# Changing a minibinder against an SCP2 domain-containing protein

The target is an SCP2 domain-containing protein from Alphaproteobacteria.

Target sequence: MKFIKNIKKSVNSKTELVNKGKWVTLKFVLGVNEKDFIFTINSGKIVSIEKRKVDTDTGLFKISASLNSWQKHWLHMPPRDFHDLFAMLSKKIVKIEGNILPLMQNLQYFKDIIASIRNDKVND

Starting binder sequence: SLFYELFSEDERDDIYAISEFLEEHYGDNDSQVLETIEAMDYEGYTPKQIEVAKEALFKLYLEFRAQ

Backbone model:
Amino acid sequence: MKFIKNIKKSVNSKTELVNKGKWVTLKFVLGVNEKDFIFTINSGKIVSIEKRKVDTDTGLFKISASLNSWQKHWLHMPPRDFHDLFAMLSKKIVKIEGNILPLMQNLQYFKDIIASIRNDKVND
Amino acid sequence: SLFYELFSEDERDDIYAISEFLEEHYGDNDSQVLETIEAMDYEGYTPKQIEVAKEALFKLYLEFRAQ
């Protein structure tokens, strides 16, 4: 749960990141184990992140993986195959479903907001 | 070839993974694949890299579809 609030805070504090997504106004779902978190985005700013409570509450696309996989992705130095969304997709660590066009159109933005809580300090 | 000259191994792996994903997601809907490749986010790449990446993405998609 705390990582979810940290994503919102991290993204919304980064003006360059919010501006990168200035054309992004949509909902998408981040799946973590069996829990779904609905991200509401308005012009690149994360308005809310709420745990899905009912099946009809959804978004345009869903990106899902195990908690363990996301934790590896968020490490300061992610292991190979966990460092990038498409590396994870190629190894079937991540599943992506739904309307993928807005994801692919804004690919770096979505990669950056998901990775926003990674500690990118000097590799040590 | 130009694909190998312009892209790192990791970048080429990404192009391969994206092409496979597009085939899995869209199947034989070539026009949706082309629309997606044209609309994709190529941030950080030069115009020449983008040209070569688009060609590689569609060619690899066709190869995956043929399997």

All structures and binding outcomes here are computed predictions, not measurements.

## Y26→M + T36→F

The starting binder is the first reference. Its Y26, on helix 2, rests against target I100, and its T36, on helix 3, against target L101 and M104. There is reason to expect that Y26→M + T36→F makes binding much weaker.

No reliable bound arrangement emerges. Phenylalanine may be too bulky for threonine's space, or methionine may replace the ring poorly, but the effects cannot be separated. Neither change is kept.

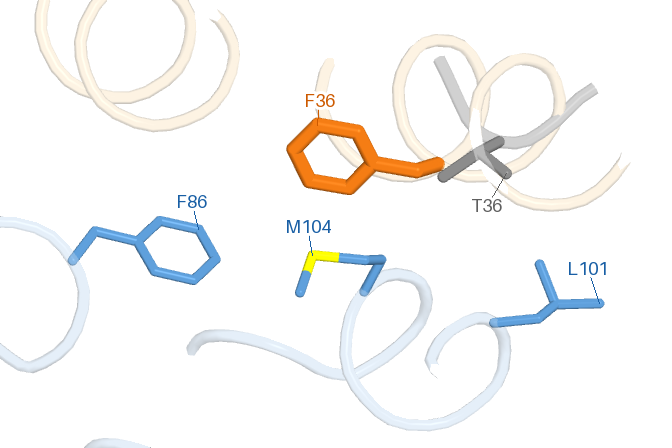
T36→F beside target F86, L101 and M104, with the old side chain gray, the new one orange and target residues blue. Throughout, dashed lines are the polar contacts of just the one model drawn; only those that persist from model to model count as bonds in the text.

## D41→A

Binder loop residue D41 makes a backbone-to-backbone hydrogen bond with target M104, lies against target N106 and L107, and hydrogen-bonds to the backbone of L107 and Q108. The D41→A variant's predicted affinity decreases sharply.

The binder can no longer be placed with confidence. Alanine's methyl group cannot accept hydrogen bonds, so the change probably removes an anchor to the target backbone. D41 stays.

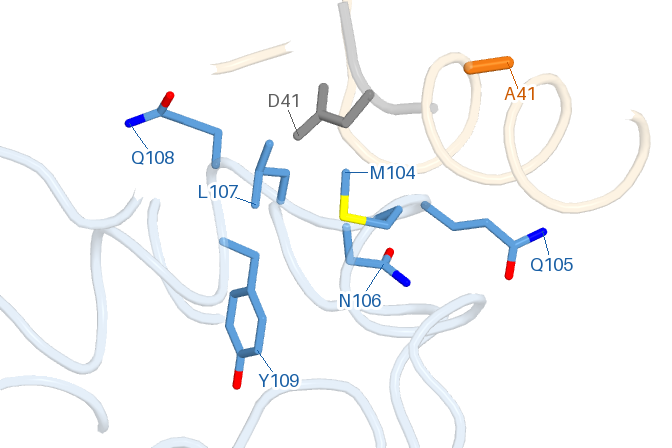
D41→A, overlaid on the reference pose, beside target M104 through Y109.

## D13→N + Y26→Q

On binder helix 2, D13 grazes target R80, while Y26 lies against target I100. Per the model, binding after D13→N + Y26→Q moves far downward from the reference.

N13 has no lasting partner, and Q26 only brushes target I100. A polar amide is plausibly a poor cover for isoleucine, although the lost charge at binder position 13 may also matter. The pair is dropped.

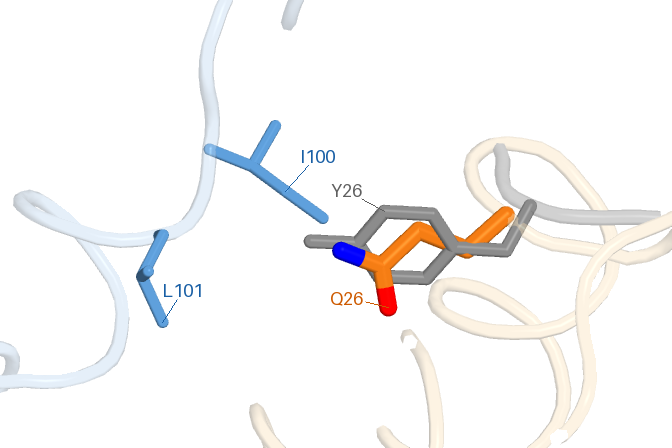
Y26→Q beside target I100 and L101.

## F21→Y

F21, on binder helix 2, nestles among target F86, L89, I96 and I100. The F21→Y variant's modelled grip is much looser than before.

The complex is too uncertain to show new contacts. Tyrosine adds only a hydroxyl, which suggests that this hydrophobic pocket lacks either room for it or a partner to repay its burial. F21 is retained.

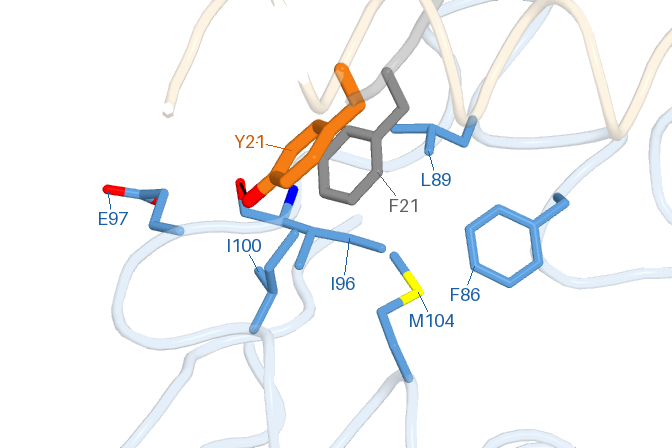
F21→Y among target F86, L89, I96, E97, I100 and M104.

## D10→E

D10, on binder helix 2, has no consistent contact with the target. In comparison to the reference, the binder carrying D10→E shows essentially no change in predicted affinity.

The longer acid just reaches target H83, apparently too lightly to matter. The starting binder remains the reference.

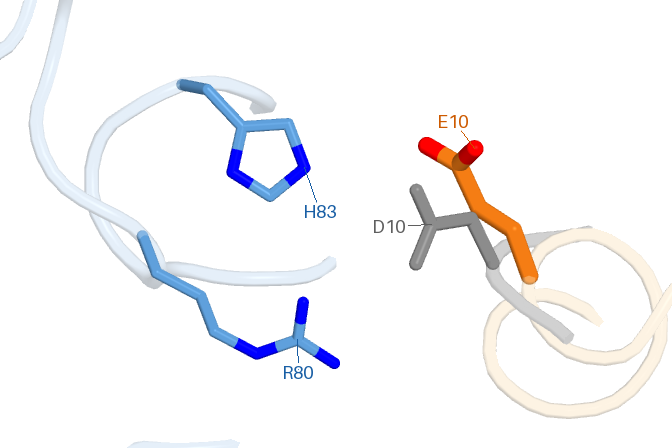
D10→E near target R80 and H83.

## E24→W + D41→I

E24, on binder helix 2, forms a salt bridge with target K92, and binder D41 holds the target backbone at M104, L107 and Q108. There is reason to expect that E24→W + D41→I weakens binding greatly.

The candidate has no dependable binding position and is set aside. Tryptophan cannot form the salt bridge, and isoleucine's side chain cannot accept hydrogen bonds, so either change could contribute.

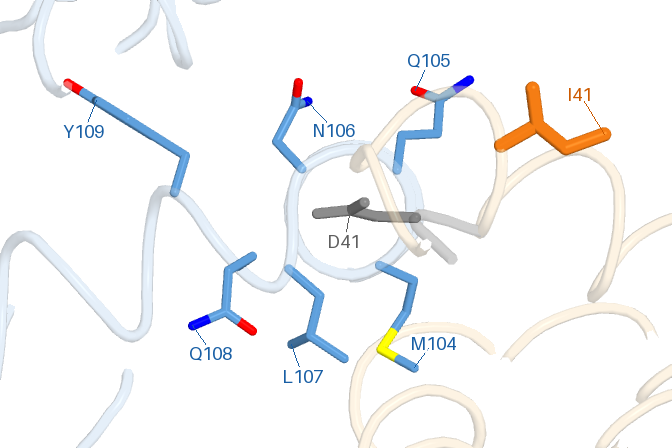
D41→I, overlaid on the reference pose, beside target M104 through Y109.

## I50→V

I50 sits on binder helix 4 and makes no sustained contact with the target. The I50→V variant's computed affinity increases.

V50 has no regular target partner either, but binder E43 now settles against target Q108. The smaller side chain might let the binder's fold adjust, though the contacts offer no direct explanation. This candidate becomes the reference.

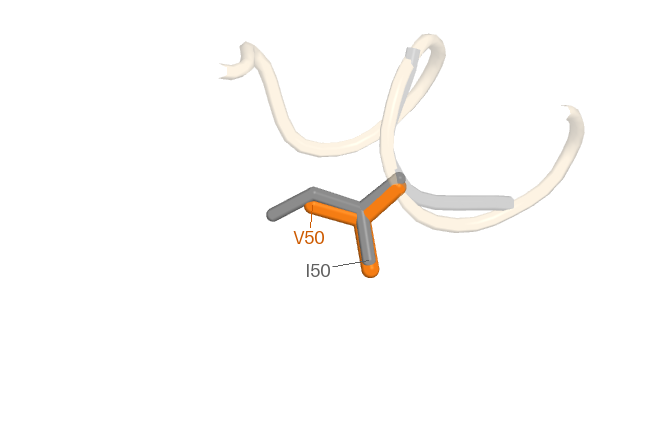
I50→V, with no target residue near enough to be drawn.

## L22→W

L22, on binder helix 2, makes only glancing contact with target I100. Per the model, binding after L22→W moves steeply downward.

No convincing complex results. The large indole ring may crowd the interface or disturb packing between the binder's own helices. The reference keeps L22.

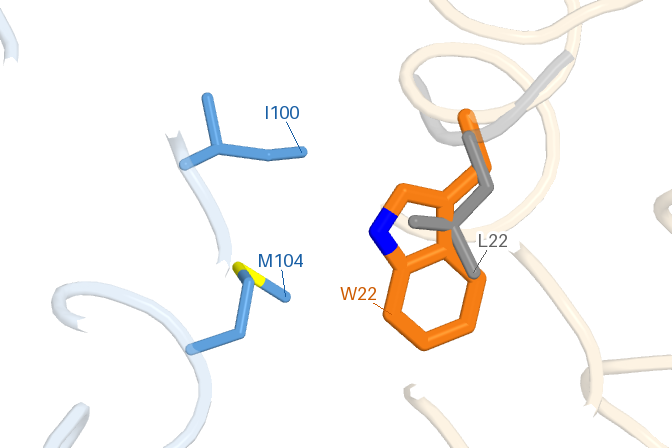
L22→W, overlaid on the reference pose, near target I100 and M104.

## E35→K

E35, on binder helix 3, skims target L101. The E35→K variant's predicted grip is about as tight as before.

Lysine touches L101 just as lightly. Tolerance of a charge reversal suggests that this position faces mostly solvent. The change is not carried forward.

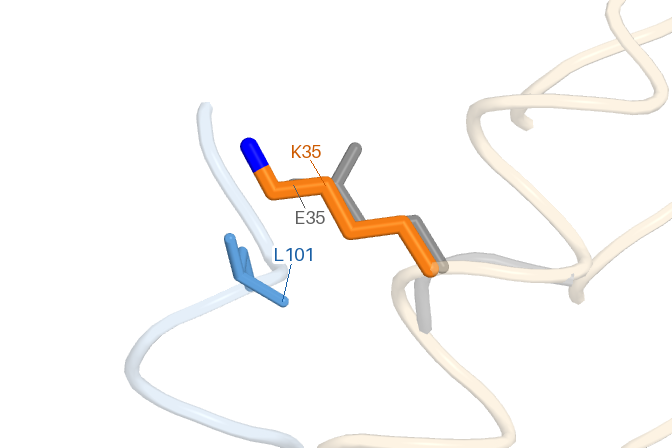
E35→K beside target L101.

## E20→M

E20, on binder helix 2, only just reaches target S90. In comparison to the reference, the binder carrying E20→M shows no appreciable change in modelled affinity.

Methionine lies more fully against S90, but covering a small polar residue probably earns little hydrophobic benefit. An added contact need not mean a better design, and E20 stays.

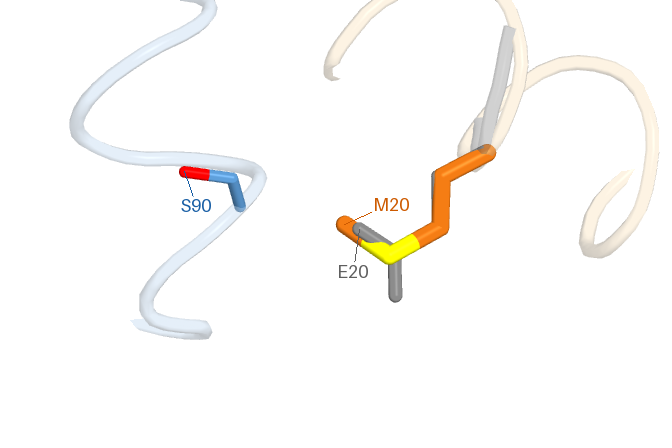
E20→M beside target S90.

## H25→Y + E43→Y

H25, on binder helix 2, hydrogen-bonds to the backbone of target G98 and leans on target I100. Binder loop residue E43 forms a salt bridge with target K20 and meets target Q108. There is reason to expect that H25→Y + E43→Y makes binding far weaker.

The binder's placement becomes uncertain. Y25 may be too long to reproduce histidine's hydrogen bond, and Y43 lacks the charge for a salt bridge. Neither effect is isolated, and both changes are discarded.

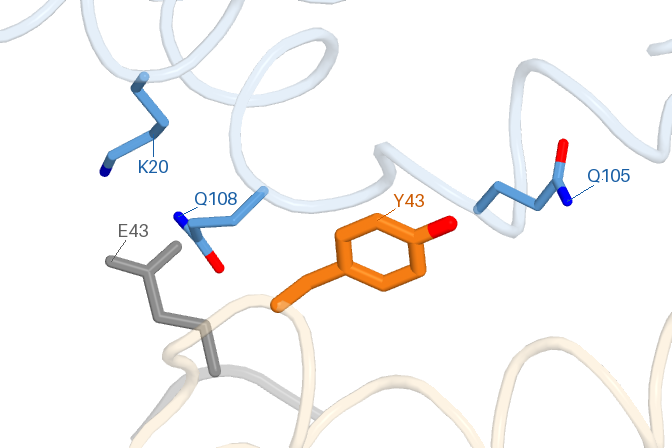
E43→Y, overlaid on the reference pose, near target K20, Q105 and Q108.

## F7→H + D10→E

Neither F7, in a binder loop, nor D10, on helix 2, engages the target consistently. The F7→H + D10→E variant's predicted affinity increases.

The new residues also lack lasting target contacts, so the interface does not explain the gain. D10→E alone is about neutral in the starting binder, which hints at a role for H7, but F7→H is not tested alone. Both changes join V50 in the reference.

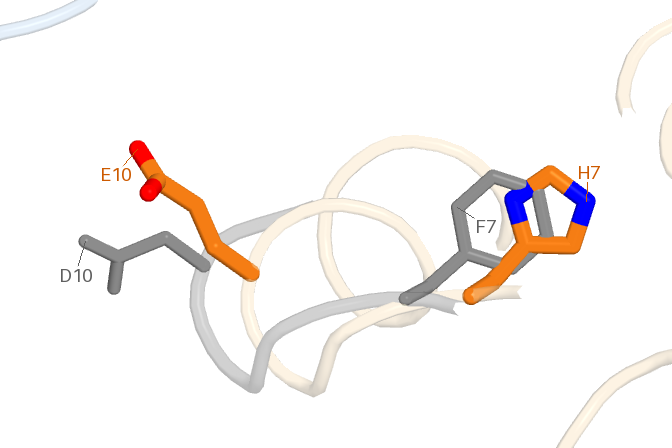
F7→H and D10→E, with no target residue near enough to be drawn.

## H25→K + E43→D

In this reference, binder H25 touches target E97 and I100 and bonds to the G98 backbone, while binder E43 engages target K20 and Q108. Per the model, binding after H25→K + E43→D moves far downward.

K25 still meets target I100, but its hydrogen bond shifts to the backbone of target I96. D43 merely grazes K20 and Q108, probably because aspartate has the charge but not the reach. Either disruption could account for the loss, and the reference stands.

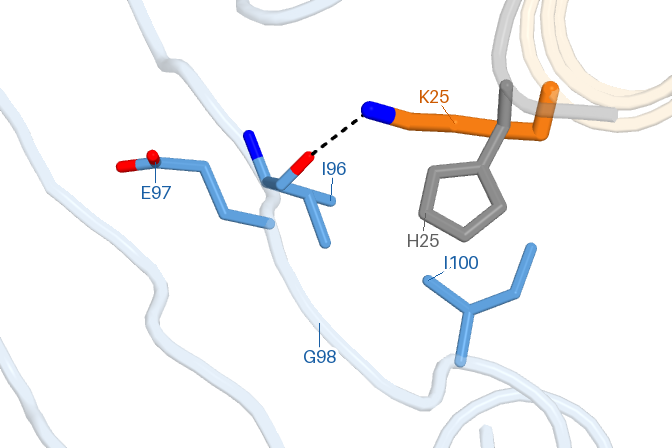
H25→K beside target I96, E97, G98 and I100.

## F21→L + Y26→L

Binder F21 occupies the pocket of target F86, L89, I96 and I100, with binder Y26 also covering I100. The F21→L + Y26→L variant's computed grip is far looser than before.

No trustworthy pose is found. Leucine is hydrophobic but smaller than either ring, so size and flat shape may matter at one or both positions. The rings are retained.

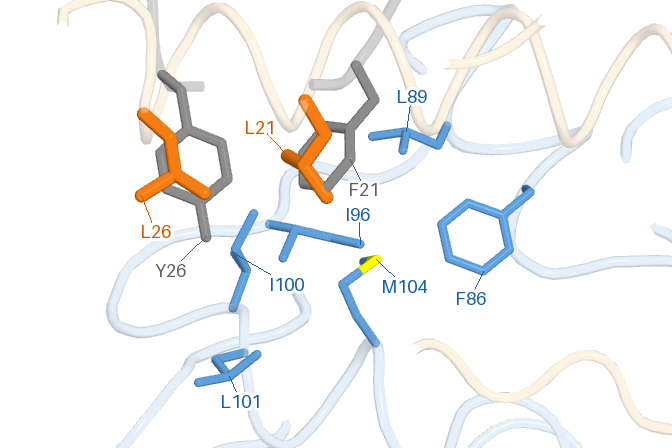
F21→L and Y26→L among target F86, L89, I96, I100, L101 and M104.

## I18→L + E43→N

I18, on binder helix 2, presses against target F86, while binder E43 pairs with target K20 and touches Q108. In comparison to the reference, the binder carrying I18→L + E43→N shows a large loss of predicted affinity.

L18 reaches target F86 and M104, but neutral N43 loses its hold on the target. Binder F21 also parts from target F86, and binder D41 no longer nestles against target L107. The lost salt bridge and shifted packing may both contribute. Neither change is adopted.

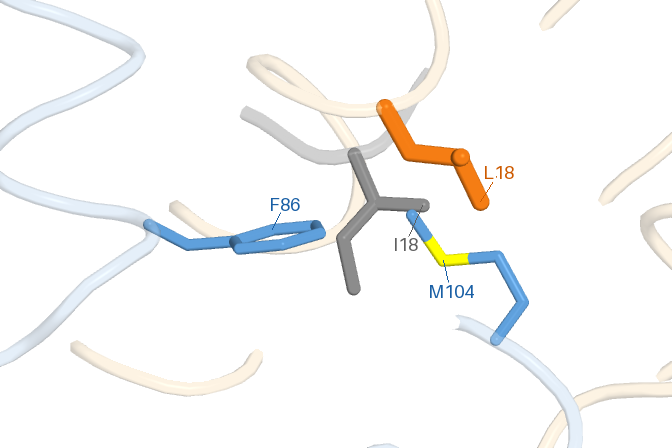
I18→L beside target F86 and M104.

## D14→E

D14, on binder helix 2, lies close to target D84, another negative charge. There is reason to expect that D14→E makes binding stronger.

E14 remains near D84 but forms a salt bridge with target K111, and binder I18 gains contact with target M104. The extra methylene probably supplies the reach to a favorable partner, offsetting the repulsion. This candidate becomes the reference.

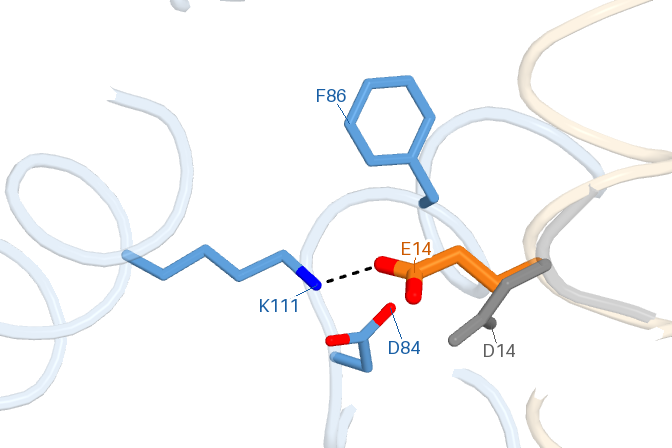
D14→E near target D84, F86 and K111.

## I18→L

Binder I18 now rests against both target F86 and M104. With I18→L as the only change, modelled affinity decreases.

Leucine keeps both partners, but binder F21 trades its contact with target F86 for one with M104. The F86 contact disappears in both candidates carrying L18, suggesting that isoleucine's branching helps position the neighboring ring. I18 stays.

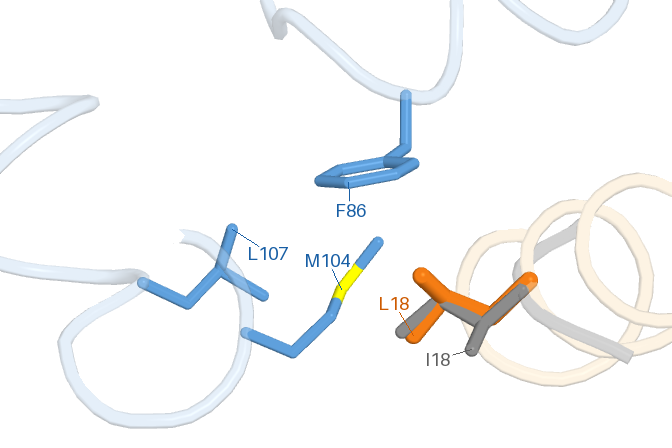
I18→L beside target F86, M104 and L107.

## A17→L + E43→K

A17, on binder helix 2, sits against target F86, and binder E43 engages target K20 and Q108. Per the model, binding after A17→L + E43→K moves downward.

L17 still meets F86, while K43 finds no stable partner, perhaps repelled by K20. Binder E20 gains a hydrogen bond to target S90, but binder D41 loses its packing against target N106 and L107 and its bond to the L107 backbone. The effects of bulk and charge cannot be separated, and both changes are dropped.

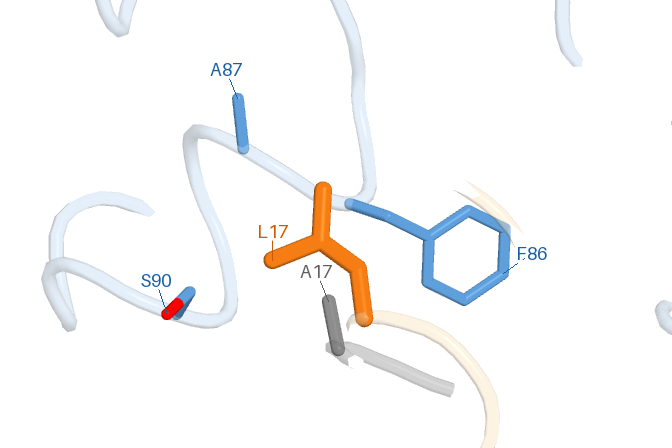
A17→L beside target F86, A87 and S90.

## F7→H + D10→E + D14→E + I50→V

The best design overall carries these changes. It is predicted to bind far better than the starting binder, with a confidently modelled interface.

Final binder sequence: SLFYELHSEEERDEIYAISEFLEEHYGDNDSQVLETIEAMDYEGYTPKQVEVAKEALFKLYLEFRAQ

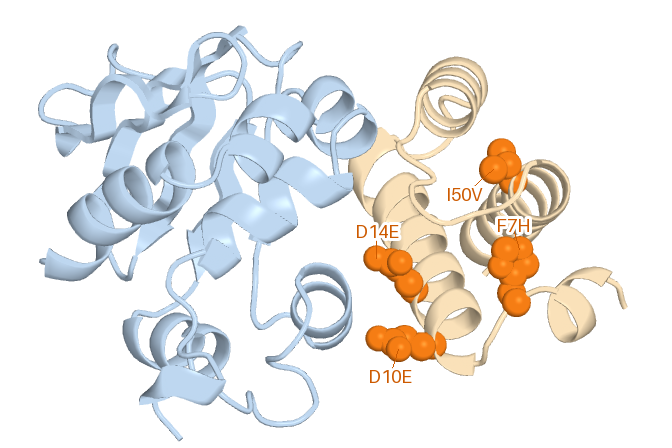
The final complex, with the target pale blue, the binder pale orange and side chains that differ from the start as orange spheres.

The predictions favor a closely fitted hydrophobic center: phenylalanine at binder position 21 among target F86, L89, I96 and I100, and isoleucine at 18 against target F86 and M104. Binder A17, Y26, T36, A39 and M40 complete the packing, although their individual requirements are not isolated.

Around that center, they favor polar side chains of suitable length. Binder position 41 calls for aspartate to hold the target backbone at L107 and Q108, and position 14 for glutamate to reach target K111. Binder E24 and E43 pair with target K92 and K20, and binder H25 bonds to the target backbone at G98, though the evidence for keeping these comes from paired changes. Binder H7 and E10 together, and V50, are favored without a direct explanation at the interface, while positions 20 and 35 tolerate the changes tried.

The predictions argue against a hydroxyl on the ring at binder position 21, leucine at 18, tryptophan at 22 and a nonpolar residue at 41. Every candidate that replaces binder H25, Y26 or E43 also loses predicted affinity, so these are safest left in place.